# A nanobody interface on a mycobacterial cyclic nucleotide-binding domain

A leucine in one of the target's strands is the landmark of this site, offering a binder both a hydrophobic side chain and a backbone to pair with. The target is a cyclic nucleotide-binding domain-containing protein from Mycobacterium ulcerans, and the binder is a 126-residue nanobody. All structures and statements about binding here come from computation, not experiment.

Target sequence: MAGIGDGALRELADTAKVLAAPDGALITCEGDHGDTYYVILEGAAQVLDDDTAVHHLGPGEGFGEQAILRDVPRTATVRAVGDTTLVAVDREAFQRARR

Starting nanobody: DVQLVESGGGLVQAGGSLRVSCAASGRTSSIYSMGWFRQAPGKEREFVAAINWIGGTTYYADSVKGRFTISRDSAKNTVYLQMNSLKPEDTAVYYCAASVRVSTEPGLPESYVDYWGQGTQVTVSS

Numbering is sequential along each chain and follows no antibody scheme. In the starting model, CDR3 residues V100 and V102 form backbone hydrogen bonds with that leucine, target L26. Between them, binder R101 makes a salt bridge with target D32, and further along the backbone of binder T104 bonds to target K17. S30 in CDR1 rests on target G24, and I54 in CDR2 on target A20 and P22. Each trial mutates the best design so far, called the parent.

## CDR1 and the central stretch of CDR3

Trial 1 changes S to R at position 29, S to T at 30 and V to L at 100, and predicted affinity falls sharply. In the parent, binder S29 grazes target P22 and D23, S30 lies against G24, and V100 packs on L26. The variant has no reliable pose. All three side chains grow, so crowding is possible, but no single mutation can be blamed.

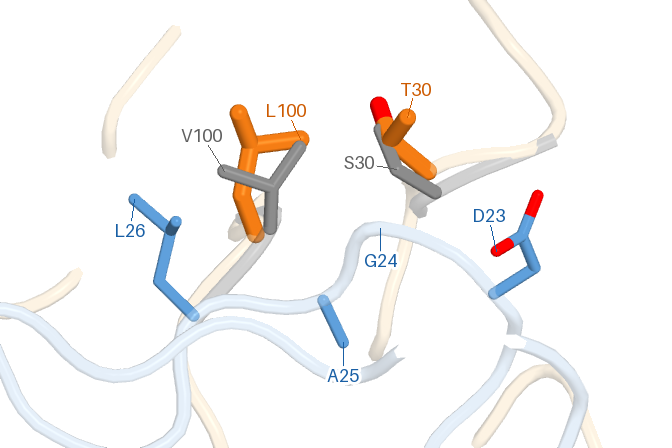
S to T at 30 and V to L at 100 near target D23, G24, A25 and L26, with old side chains gray, new ones orange and target residues blue. The close-ups each come from a single predicted structure, whose polar contacts are dashed; some don't hold up in repeat predictions, and the text doesn't count them.

Trial 2 combines S to D at position 29, I to D at 54 and R to Y at 101. A large fall in predicted affinity follows, and the model cannot place the binder confidently. Aspartate at 54 is a poor chemical match for nonpolar target A20 and P22, while tyrosine at 101 lacks the charge that pairs with target D32. Either could contribute.

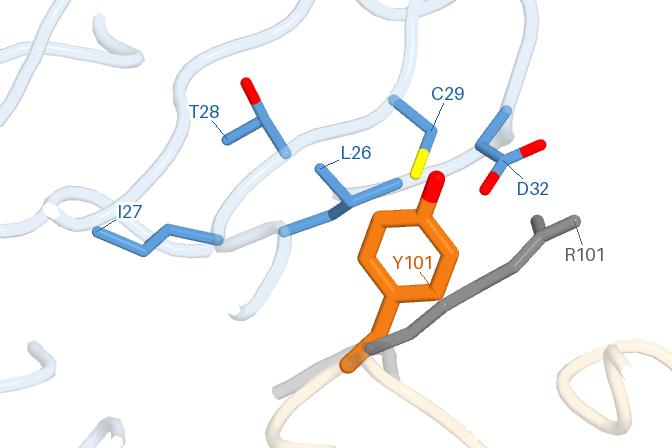
R to Y at 101, overlaid on the parent's pose, with target L26, C29 and D32.

In trial 3, S to R at position 29, S to P at 30 and V to I at 102 lower predicted affinity steeply. The parent's V102 packs against target A21 and I27, where an extra carbon may not fit, and proline constrains the CDR1 backbone near target G24. Without a dependable pose, these remain conjectures.

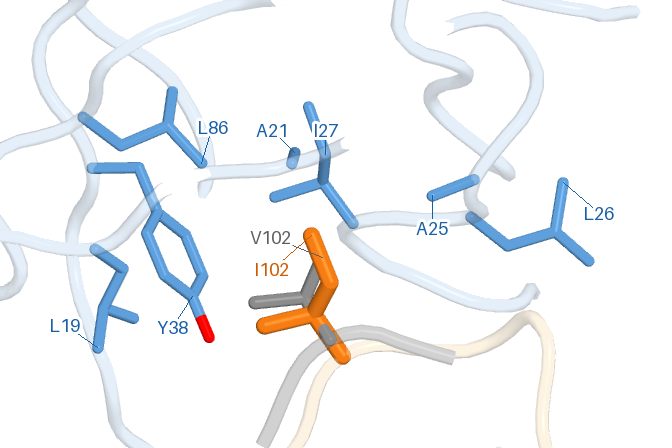
V to I at 102, overlaid on the parent's pose, among target A21, L26, I27 and Y38.

Trial 4 pairs I to T at position 31 with R to S at 101. Predicted affinity falls far below the parent's, and no convincing complex emerges. Binder I31 only brushes target P22, whereas R101 packs on C29 and pairs with D32. Serine has neither arginine's reach nor its charge, making it the likelier cause.

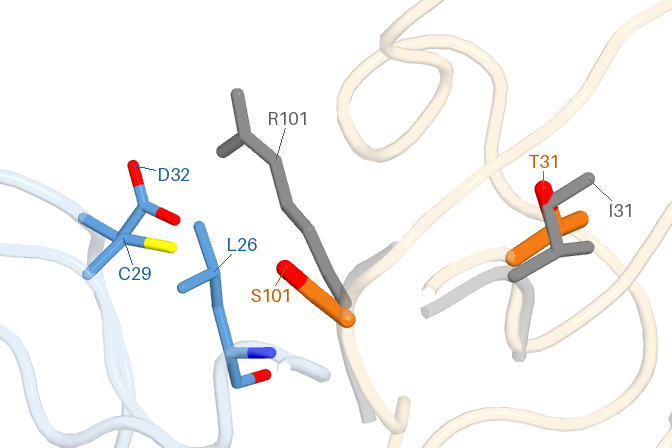
R to S at 101 and I to T at 31, overlaid on the parent's pose, with target L26, C29 and D32.

With S to D at position 30, Y to H at 32 and T to A at 104, trial 5 brings a large drop in predicted affinity and an uncertain pose. Aspartate puts a charge beside target G24 and acidic D23, which may be unfavorable. Binder Y32 lightly touches target L19, A20 and P22 in the parent, and T104 bonds through a backbone that alanine also has. The starting design remains the parent.

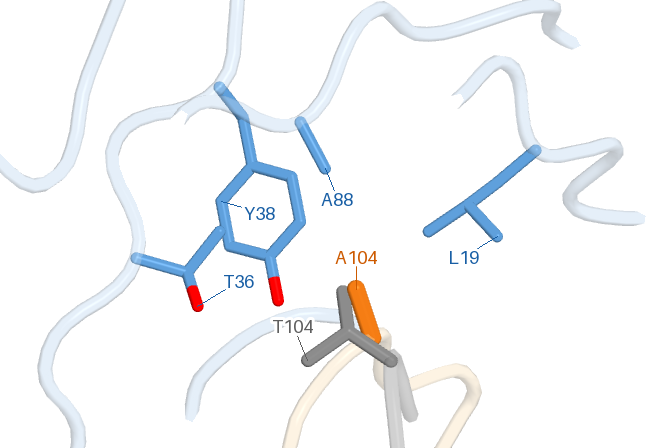
T to A at 104 beside target L19, T36, Y38 and A88.

## CDR2 and the flank of CDR3

Trial 6 introduces I to V at position 54, P to D at 106 and G to Y at 107, and predicted affinity rises. The smaller valine covers target A20 and P22 just as isoleucine does. CDR3 positions 106 and 107 make no lasting target contact before or after, so the contacts do not explain the gain. All three mutations carry forward.

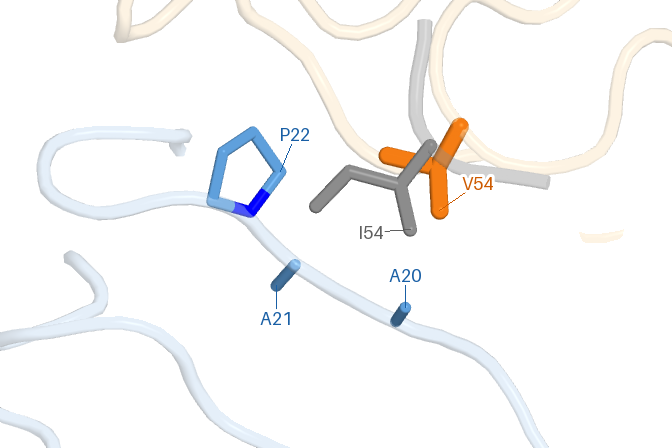
I to V at 54 against target A20, A21 and P22.

Trial 7 changes R to K at position 101 and T to F at 104. Predicted affinity falls. Lysine still packs on target C29 but loses the salt bridge to D32, perhaps because it is shorter and has a less extended charged group. Phenylalanine keeps the backbone bond to target K17 and adds packing on K17, T36, A88 and V89, which apparently does not compensate.

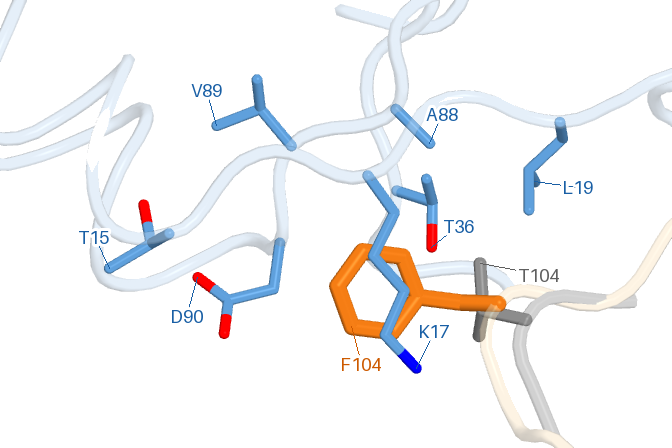
T to F at 104 among target K17, T36, A88 and V89.

In trial 8, I to T at position 31 and G to D at 55 raise predicted affinity. Binder T31 skims target P22 as isoleucine does, position 55 still has no stable contact, and neighboring V54 loses its packing on target A20. Nothing in these contacts accounts for the rise, though it strengthens the suspicion that serine at 101 is the problem in trial 4. This variant becomes the parent.

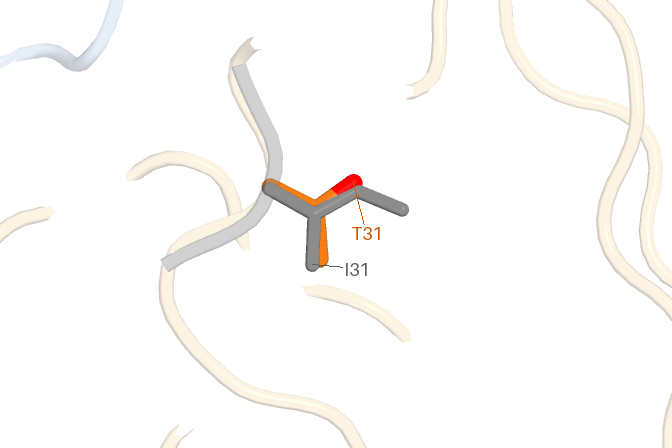
I to T at 31, with no target residue near enough to be drawn.

Trial 9 makes T to A at position 104 and Y to F at 112, and predicted affinity rises. Alanine preserves the backbone bond to target K17. At 112, in CDR3, tyrosine's glancing contact with target D32 becomes packing once the hydroxyl is gone, and binder V54 regains target A20. A closer fit of the ring may help, although the mutations are not separated. Both carry forward.

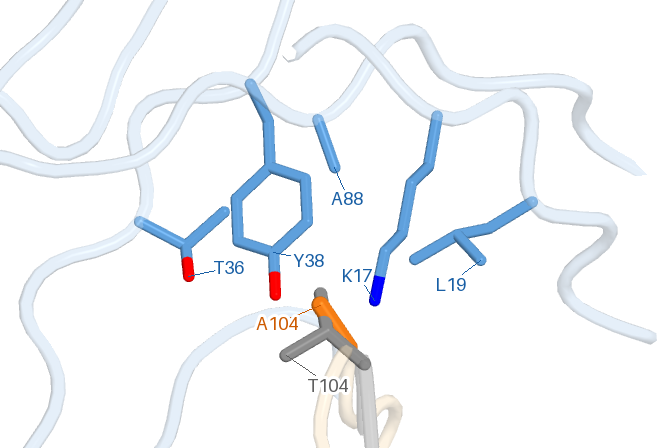
T to A at 104 with target K17, L19, T36, Y38 and A88.

## The loops facing target P22 to G24

Trial 10 combines S to D at position 29 with S to T at 30. Predicted affinity falls sharply. In the current parent, binder S30 hydrogen bonds to the backbone of target D23 as well as packing on G24. Threonine keeps only the packing, perhaps because its methyl group misdirects the hydroxyl. Binder D29 remains in light contact with target P22 and D23, where like charges could also repel.

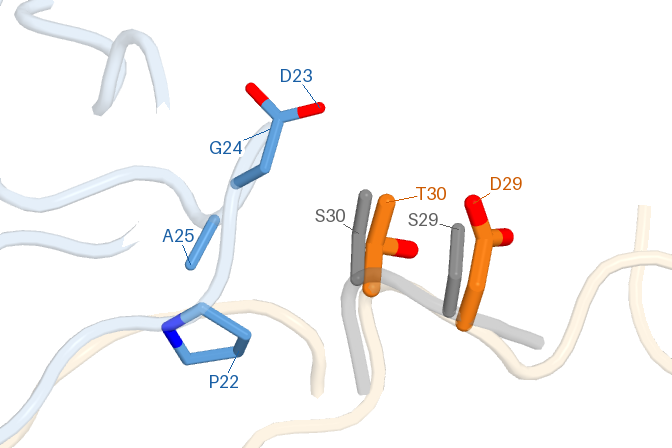
S to T at 30 and S to D at 29 beside target P22, D23, G24 and A25.

S to G at position 30 and T to A at 31, in trial 11, produce a steep fall in predicted affinity. Glycine bonds to target D23 through its own backbone, but serine's side-chain bond and its packing on G24 disappear. Binder A31 grazes target P22 as before. Together with trial 10, this suggests that position 30 needs both contacts.

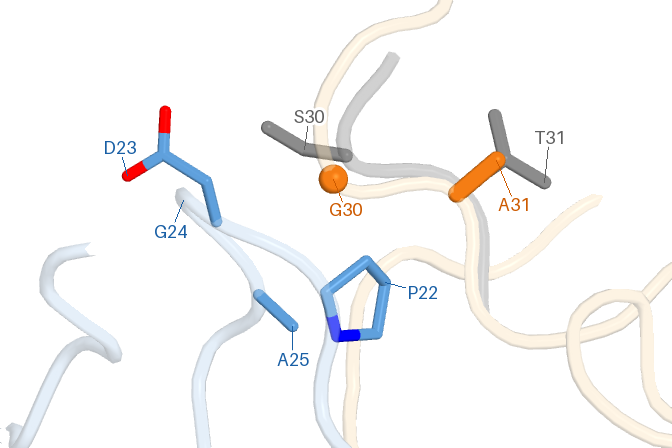
S to G at 30 and T to A at 31 beside target P22, D23, G24 and A25.

Trial 12 changes S to G at position 29, T to N at 31 and S to N at 103, and predicted affinity falls. Each keeps its faint contact: 29 with target P22 and D23, 31 with P22, and 103, in CDR3, with L19. The contacts leave the loss unexplained.

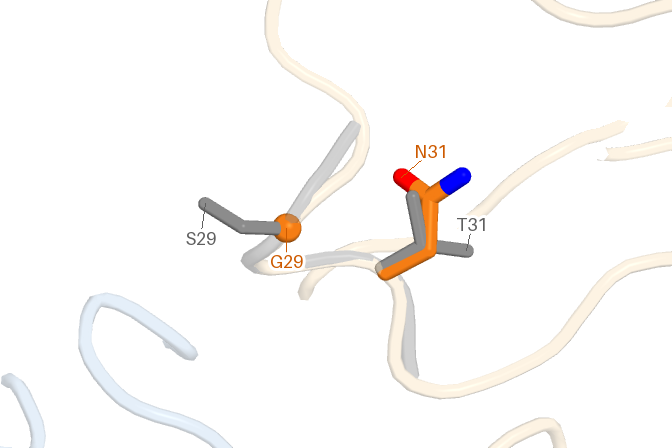
S to G at 29 and T to N at 31, with no target residue close enough to show.

In trial 13, Y to E at position 32 and V to I at 54 send predicted affinity far down, with no trustworthy pose. Isoleucine at 54 packs on target A20 and P22 in the starting design, so glutamate is the stronger suspect. It replaces an aromatic ring with a charge next to nonpolar target L19, A20 and P22.

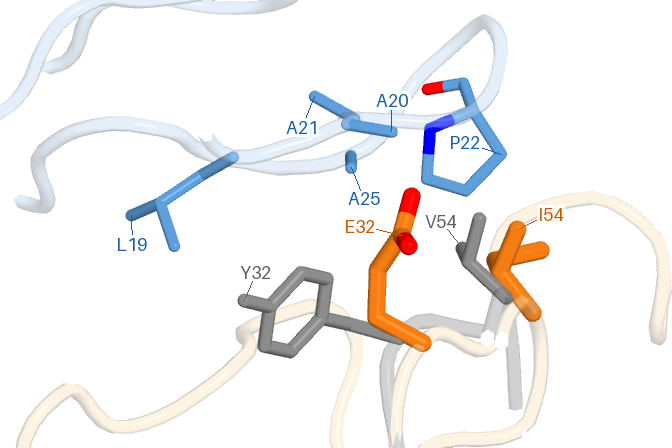
V to I at 54 and Y to E at 32, overlaid on the parent's pose, with target L19, A20, A21 and P22.

## Across the three CDRs

Trial 14 pairs V to I at position 100 with A to F at 104. Predicted affinity is essentially unchanged. Isoleucine retains the backbone bond and packing with target L26. Phenylalanine keeps the bond to target K17 and spreads over K17, T36, A88, V89 and D90, yet the wider contact brings no net gain. Its apparent tolerance here points to lysine at 101 as the cost in trial 7. The parent is kept.

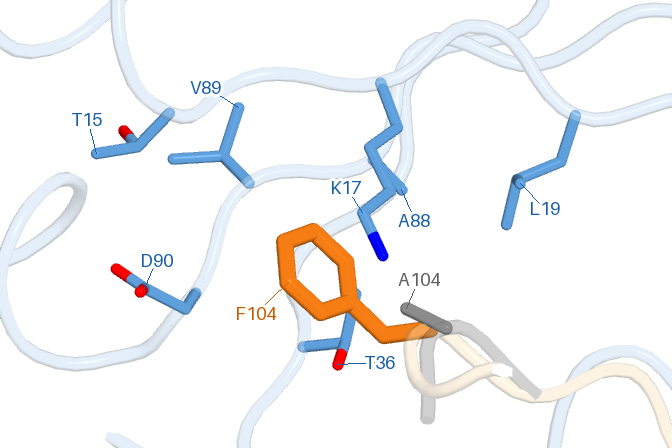
A to F at 104 among target K17, T36, A88, V89 and D90.

With Y to F at position 32 and F to R at 112, trial 15 lowers predicted affinity. Binder F32 still brushes target A20 and P22 but no longer L19. Arginine might seem suited to target D32, yet it makes no persistent contact, and the ring's packing is lost. A new salt bridge from binder D106 to target K17 does not rescue the variant.

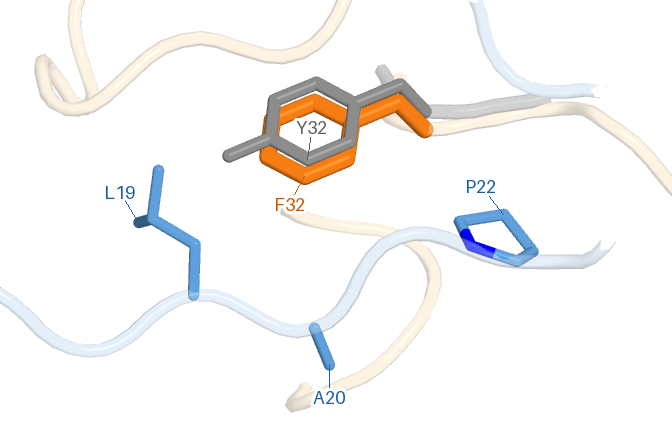
Y to F at 32 near target L19, A20 and P22.

Trial 16 combines S to Y at position 30 with F to R at 112. The fall in predicted affinity is large, and the binder has no well-defined placement. Since trial 15 retains a pose with R112, the bulky tyrosine is the likelier disruption, replacing a serine that sits close against target D23 and G24.

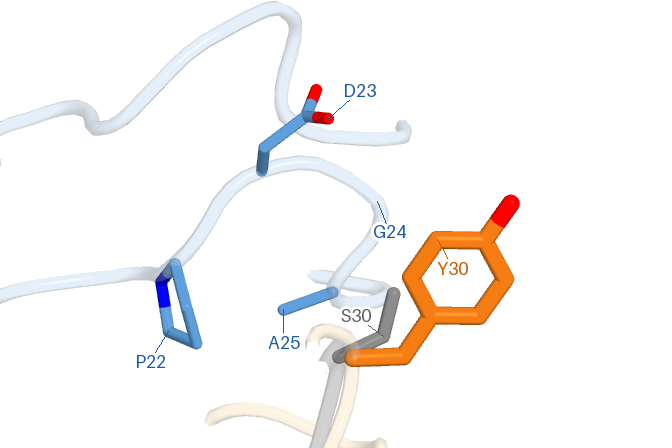
S to Y at 30 beside target P22, D23, G24 and A25.

In trial 17, S to V at position 30 and Y to H at 32 cut predicted affinity sharply, and no credible pose results. Valine has no hydroxyl to offer the backbone of target D23, and histidine is smaller and more polar than the tyrosine bordering target L19, A20 and P22. Their shares cannot be separated.

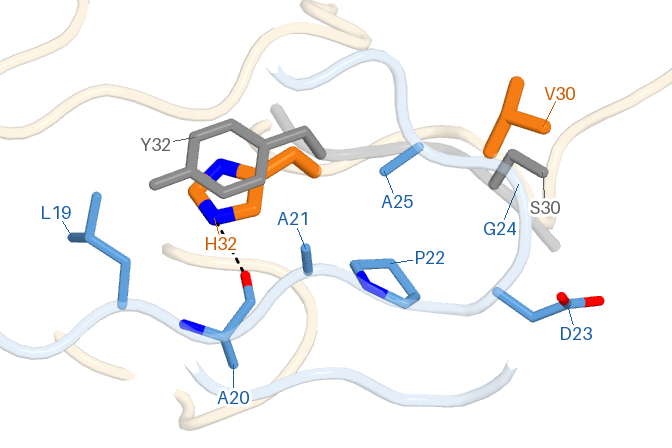
S to V at 30 and Y to H at 32 along target L19 to A25.

Trial 18 changes S to I at position 29 and V to L at 54, and predicted affinity falls steeply, leaving the pose unresolved. Leucine branches further from the backbone than valine or isoleucine and may fit target A20 and P22 less well. Isoleucine at 29 also puts hydrophobic bulk near target D23, so the cause is uncertain.

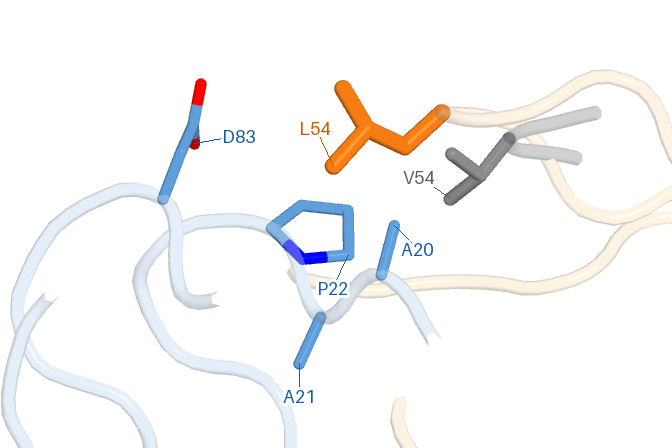
V to L at 54 with target A20, A21, P22 and D83.

## The whole interface

The best design comes from trial 9, with a confidently modelled interface and predicted affinity far above the starting design's. It carries I to T at position 31, I to V at 54, G to D at 55, T to A at 104, P to D at 106, G to Y at 107 and Y to F at 112.

Final nanobody: DVQLVESGGGLVQAGGSLRVSCAASGRTSSTYSMGWFRQAPGKEREFVAAINWVDGTTYYADSVKGRFTISRDSAKNTVYLQMNSLKPEDTAVYYCAASVRVSAEDYLPESFVDYWGQGTQVTVSS

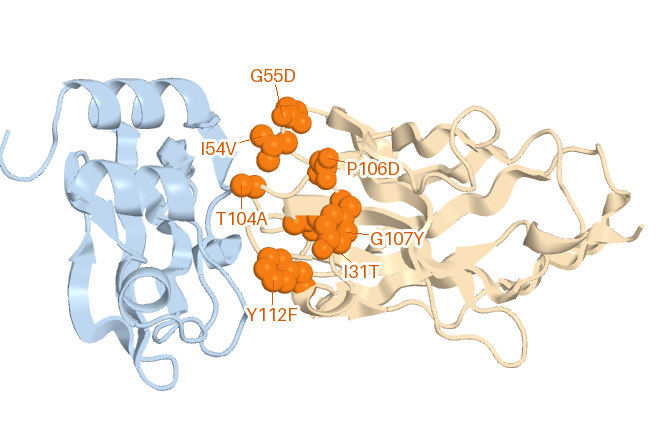
The final complex, with the target pale blue, the binder pale orange and side chains that differ from the start as orange spheres.

The predictions favor a CDR3 that pairs its backbone with target L26 through positions 100 and 102. Valine suits both, with isoleucine apparently tolerated at 100, and V102 packs against target A21, L26, I27 and Y38. Target D32 is best served by arginine at binder position 101 for the salt bridge and phenylalanine at 112 for packing. Position 104 bonds to target K17 through its backbone, so alanine suffices and a large ring shows no clear benefit.

Outside CDR3, the predictions favor serine at 30, small enough to lie on target G24 while bonding to D23, tyrosine at 32, and a compact, beta-branched hydrophobic residue at 54 for target A20 and P22. They argue against replacing binder S29, S30, Y32 or R101, even conservatively, and against aspartate or leucine at 54 and arginine at 112. Because every trial combines mutations, these preferences for individual positions remain inferences.